# A minibinder helix against a HigA family antitoxin

A tyrosine borne on one of the target's helices is the landmark of this binding site, offering both an aromatic face to pack against and a backbone that can form hydrogen bonds. The target is a HigA family addiction module antitoxin from Xanthocytophaga, possibly a single domain of it, and the binder is an 86-residue minibinder. All structures and binding outcomes described here are computed predictions, not measurements.

Target sequence: MQKMTIHPGLIIKSYLTQGQISSSFAAQKMGMHASQFCDILNGKRDLNSRVALLLEQEFGYSARELMHLQAEYDLEKERSLLTKQGLLP

Starting binder sequence: PHLSPTEFILLRLQLRQMRAAARFKYERAAEQLAAAAGAGEGSEAGRRELEQLRIRKDIVDRLVEVALPALKEEEEEEEEEEEEEQ

Folding the sequences together gives this model.
Amino acid sequence: MQKMTIHPGLIIKSYLTQGQISSSFAAQKMGMHASQFCDILNGKRDLNSRVALLLEQEFGYSARELMHLQAEYDLEKERSLLTKQGLLP
Amino acid sequence: PHLSPTEFILLRLQLRQMRAAARFKYERAAEQLAAAAGAGEGSEAGRRELEQLRIRKDIVDRLVEVALPALKEEEEEEEEEEEEEQ
């Protein structure tokens, strides 16, 4: 599997584990439903600007940089799809 | 060679994570000590541990405060070099 841009949710999941912060506790601090937050952490749901700002407020990550990583992930995923369809080289 | 914009972002996120982890560990220990003191169970060992965590938090805070702008300046210098080569 070629190394590509990583979904920012997976990065945050690793960081919470390193800091011994449970995902349910983090969701509670952010005022989010835990299942929605866990979907983001597992890369099943996009990390949107609201979640990025809550992560910045509660944990000090840069919301702007998180959104950049999500945008790069989205573009690479779509680029791969369009290339398979013959619409990009 | 040079780092990509994404690699600079990942390095800065790692620094911010180090700061977040140190702050969280200190805050948790402070909360636990305060709860124990309210129950009459506070200890000198707990106070010493809390002080050590505060010192580590402060050191990490200062390191990140210097490192984040340094990484941003390095990224900007590489962008300027690329523009001059064009």

The tyrosine is Y15, and the binder's first helix meets it through L13, Q14 and Q17. Toward the start of that helix, binder residues I9, L10 and R12 face a target helix carrying E65, H68 and L69. In the middle, binder R16 reaches the target loop of G60, Y61 and S62, and farther along, binder F24 rests on target I21 and F25.

Each trial makes one or more replacements in the reference, the best design so far, and is compared with it. Replacements always refer to binder positions.

## The two ends of the interface

If the binder is given I9Y+R12F, it is predicted to bind the target far worse. In the reference, I9 packs against target E65, H68 and L69, while R12 forms a salt bridge with E65. The variant has no reliable pose. Phenylalanine cannot pair with a carboxylate and tyrosine may be too bulky for the space, but the two effects cannot be separated.

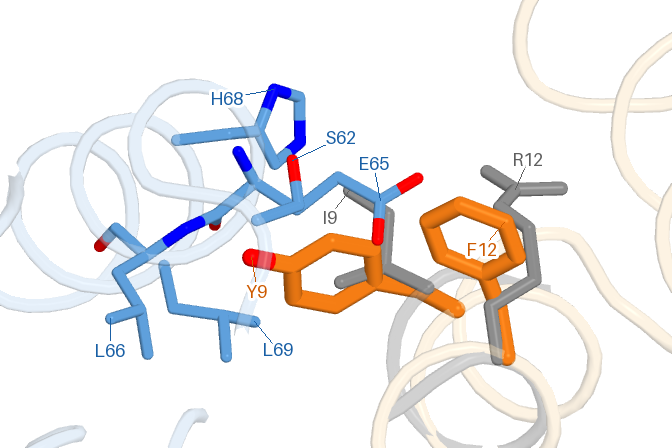
I9Y+R12F laid onto the reference pose near target E65, H68 and L69, with old side chains gray, new ones orange and target residues blue. These views use one predicted model apiece and draw its polar contacts as dashes; the text follows the consensus of the predictions, so the two can differ.

Predicted affinity with P5K+F24V is improved. P5 has no lasting contact, whereas K5 lies against target H68. V24 retains the phenylalanine's contacts with target I21 and F25 and adds F59. Nearby, binder A20 now touches F59, R28 packs against F25, and R19 hydrogen-bonds to the backbone of target G60. The smaller valine may let the helix settle closer, although neither replacement is tested alone. Both are carried into the new reference.

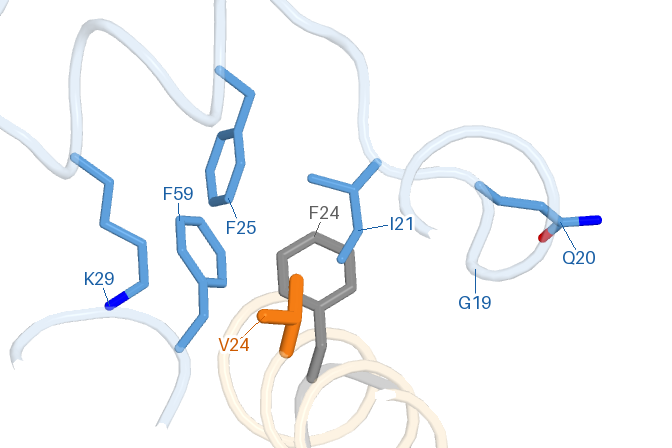
F24V beside target I21, F25 and F59.

## Along the target's Y15 and G19

With Q14P, the binder is expected to be much looser than the reference. Q14 lies against target Y15, and with proline there the complex cannot be modelled with confidence. Proline lacks the amide hydrogen that a helix needs for its internal bonding, so it probably distorts the binder at the center of the interface.

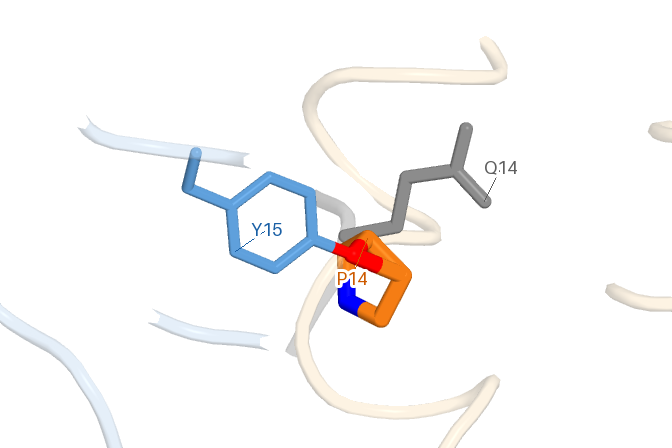
Q14P next to target Y15.

Given A21P, the binder is predicted to bind worse. A21 only grazes target G19 and I21, and the proline sits more firmly against G19. However, binder L13 loses target Y61, and binder R16 and Q17 lose their hydrogen bonds to the backbones of target G60 and Y15. Losses this far from the replacement suggest a bent or shifted helix.

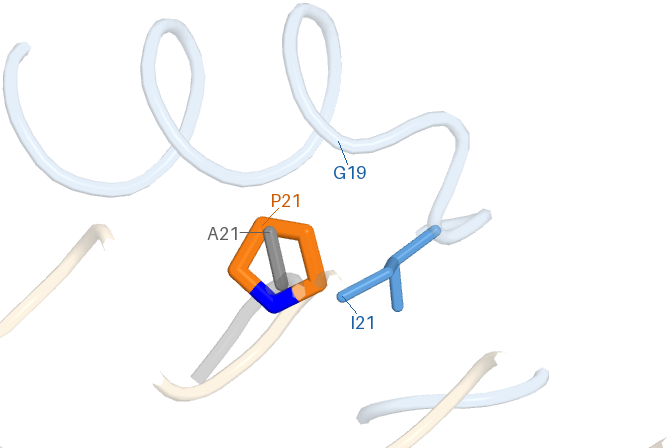
A21P beside target G19 and I21.

## The nonpolar face of the binder helix

For I9V+A21S, predicted affinity is compromised. V9 reaches the same target residues as isoleucine, E65, H68 and L69, while S21 just brushes target G19. Binder R28 gains a hydrogen bond to the backbone of target Q20, and R19 loses its bond to G60. These contacts do not clearly explain the decline. Valine buries less surface and serine favors helices less than alanine, so either could contribute.

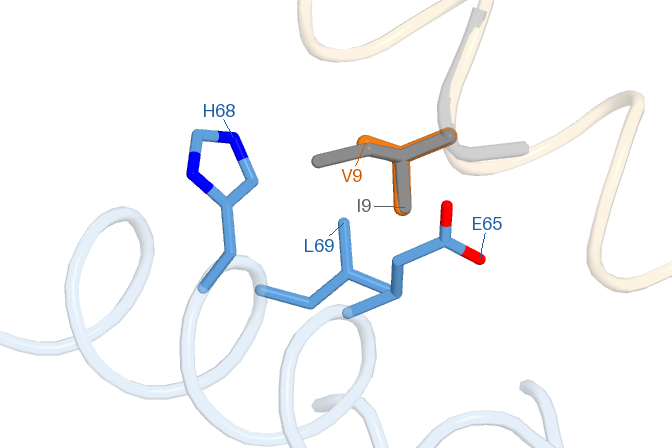
I9V against target E65, H68 and L69.

The Q14W+V24I variant is computed to be on par with the reference. W14 packs against target Y15 as glutamine does, and I24 keeps target I21, F25 and F59. Binder L10 picks up target I11, while R19 loses the G60 bond. Both positions appear to accommodate these larger side chains without net benefit, and the reference is unchanged.

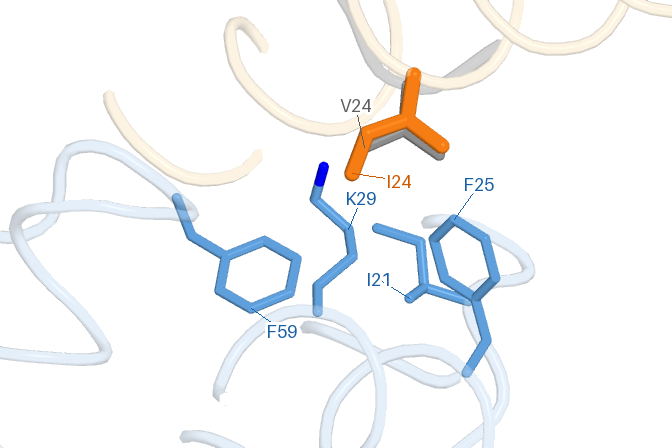
V24I among target I21, F25, K29 and F59.

A binder carrying L10A+R19K is expected to bind far worse. A10 gives up the leucine's packing on target L69, showing instead a backbone hydrogen bond to target Y15, and K19 holds no stable contact in place of the G60 bond. Binder V24 also loses target F59, while T6, A21 and R28 gain contacts, suggesting a shifted pose. Because the G60 bond disappears in the preceding trial at no net cost, the missing leucine is the more plausible cause, though this is not isolated.

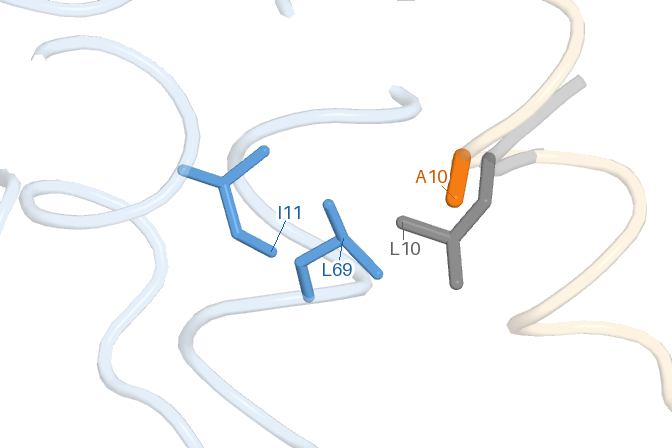
L10A near target I11 and L69.

Predicted affinity with L13N+R19L is severely compromised. In the reference, L13 nestles among target Y15, Y61 and L66, and R19 bonds to the G60 backbone. No dependable pose emerges for the variant. Asparagine would bring a polar amide into largely nonpolar surroundings, and leucine's side chain cannot donate a hydrogen bond. Either may matter.

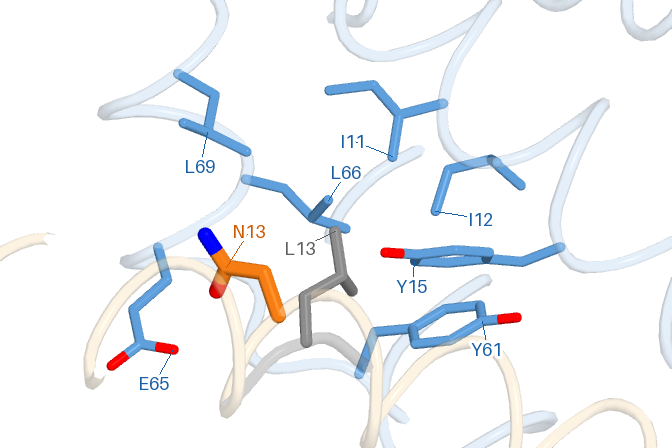
L13N laid onto the reference pose among target Y15, Y61 and L66.

With I9A, the binder is modelled as far looser than the reference. Alanine keeps target E65 but no longer reaches H68 or L69. Binder T6 gains a hydrogen bond to H68, L13 touches E65 and R28 bonds to the backbone of target Q20, while R19 loses G60. These rearrangements do not compensate. This single replacement suggests that position 9 needs enough nonpolar bulk to span the target helix.

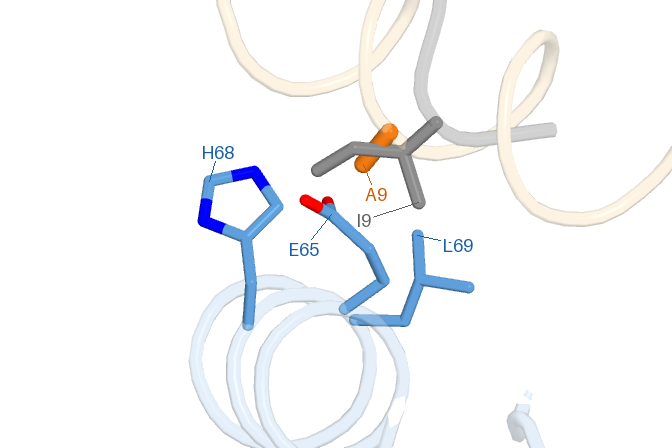
I9A facing target E65, H68 and L69.

## The tyrosine pair and its surroundings

If the binder receives Q17S, it is predicted to bind better. Q17 packs against target Y15 and Y61 and hydrogen-bonds to both the Y15 backbone and Y61. Serine keeps the packing and the Y61 bond, giving up only the backbone bond, while binder L13 shifts from Y15 to target I11. The contacts alone do not account for the gain, but a short hydroxyl side chain may fit beside the rings with less crowding. Q17S joins the reference.

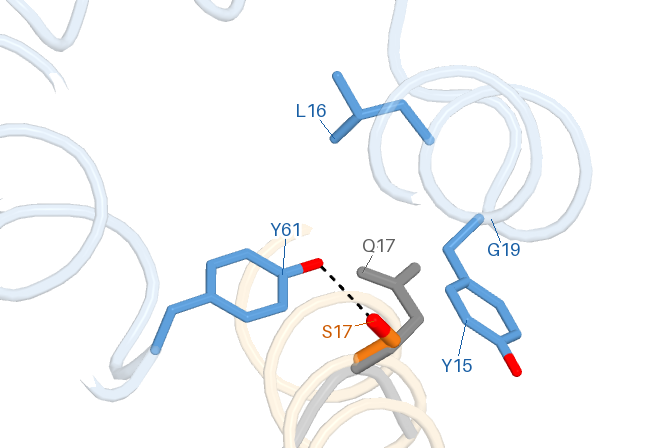
Q17S beside target Y15 and Y61.

Predicted affinity for Q14P on this new reference is sharply reduced. The glutamine's contact with target Y15 again gives way to an unreliable pose, so serine at position 17 does not appear to relieve the strain of proline.

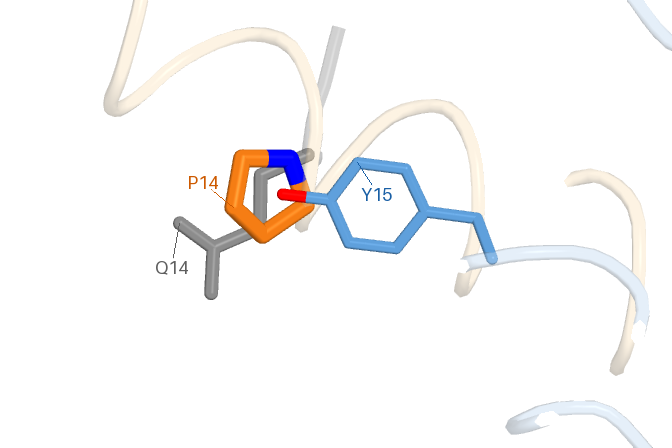
Q14P laid onto the reference pose at target Y15.

The T6S+Q14P variant is expected to be much looser than the reference. T6 only skims target H68, L69 and E72, while Q14 rests on target Y15. The variant cannot be placed confidently, a result that the proline produces by itself.

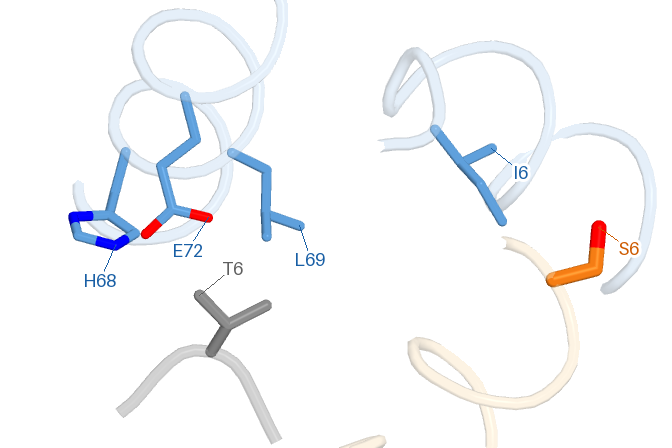
T6S, from T6S+Q14P, laid onto the reference pose near target H68, L69 and E72.

Given Q14P+L71V, the binder is predicted to bind far worse. L71 lies in the binder's second helix and has no persistent target contact. Once more there is no trustworthy pose, and the proline facing target Y15 is probably sufficient explanation.

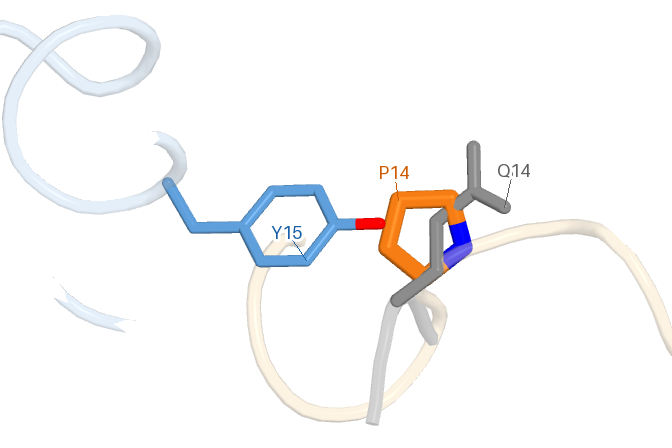
Q14P, from Q14P+L71V, laid onto the reference pose beside target Y15.

## The rim and the second helix

Predicted affinity with T6S alone is essentially unaltered. Serine grazes target H68, L69 and E72 just as threonine does, so the methyl group seems to contribute little at this edge. Threonine stays in the reference.

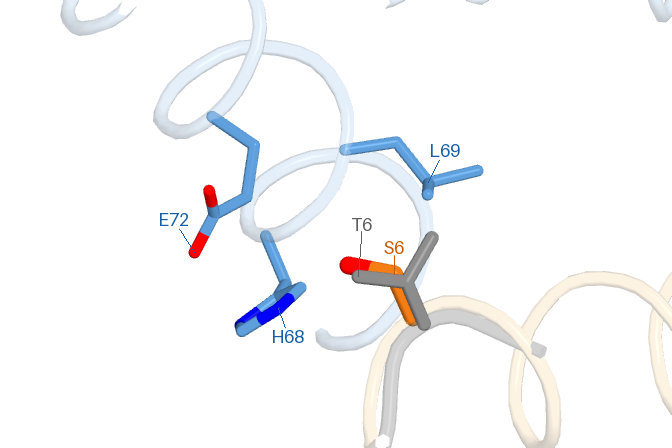
T6S near target H68, L69 and E72.

With A21V+E75Q, the binder is computed to be about as tight as the reference. Valine turns alanine's glancing contact into packing against target I21, while binder R16 gains target S62 and K25 gains target G19. Position 75, in the second helix, has no regular target contact in either form. The added contacts bring no evident benefit, and neither replacement is kept.

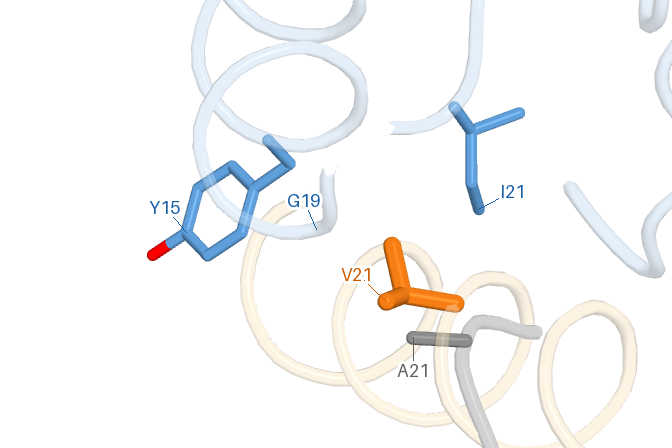
A21V near target Y15, G19 and I21.

If the binder is given Q14P+A21V, it is expected to bind far worse. The reference's contacts, Q14 with target Y15 and A21 lightly with target G19 and I21, give way to an uncertain pose. Valine is tolerated in the preceding trial, which points again to the proline.

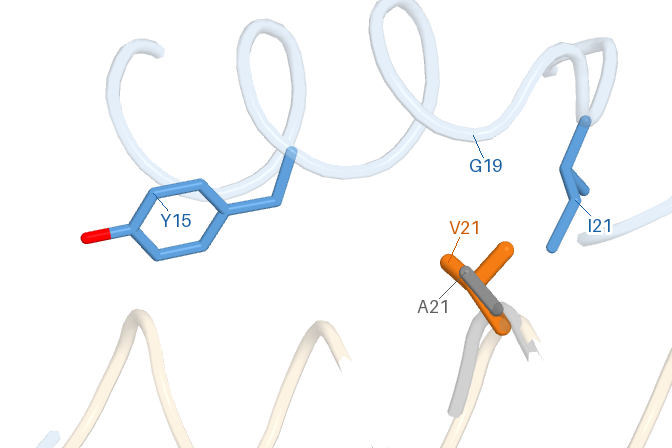
A21V, from Q14P+A21V, near target Y15, G19 and I21.

For Q14P+G46A, predicted affinity is badly compromised. G46, in the binder's second helix, does not regularly meet the target, whereas Q14 packs against target Y15. No credible pose is found. Alanine generally stabilizes helices relative to glycine, but any such benefit does not rescue the proline.

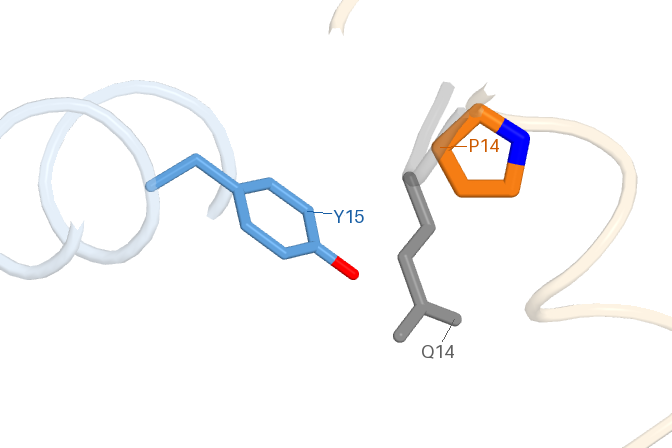
Q14P, from Q14P+G46A, laid onto the reference pose at target Y15.

## What the target wants from a binder

The best design overall carries P5K+F24V+Q17S. It is predicted to bind far better than the starting design, and its interface is modelled with confidence.

Final binder sequence: PHLSKTEFILLRLQLRSMRAAARVKYERAAEQLAAAAGAGEGSEAGRRELEQLRIRKDIVDRLVEVALPALKEEEEEEEEEEEEEQ

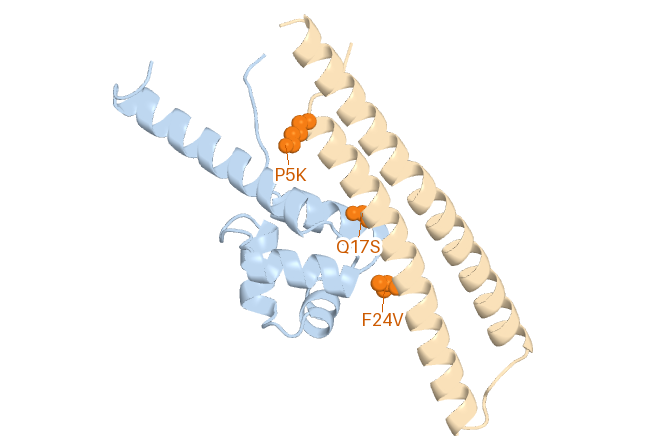
The final complex, with the target pale blue, the binder pale orange and the side chains that differ from the start as orange spheres.

The predictions favor an unbroken helix with substantial nonpolar side chains on its early turns: I9 across target E65, H68 and L69, L10 on L69, and L13 against I11 and Y61. The evidence is most direct for position 9, since the other two change only alongside position 19. At the target's tyrosine pair, a small hydrogen-bonding serine is preferred to glutamine at binder position 17, while position 14 appears to accept glutamine or tryptophan against Y15. Farther along, valine or isoleucine at position 24 suits the patch of target I21, F25 and F59, with binder A20 and R28 packing alongside. Valine's advantage over phenylalanine is seen only together with K5, which meets target H68.

Polar contacts border this core in the final model. Binder R12 and E27 form salt bridges with target E65 and K29, and binder R16 and R19 bond to the backbone of target G60, although their individual contributions are untested. The modest changes tried at rim positions 6 and 21, to serine and valine respectively, offer no predicted gain.

The predictions argue against proline at position 21 and especially at 14, and against trimming position 9 to alanine. They also disfavor the paired changes that put aromatic rings at 9 and 12, or that remove leucine from 10 or 13 along with arginine from 19.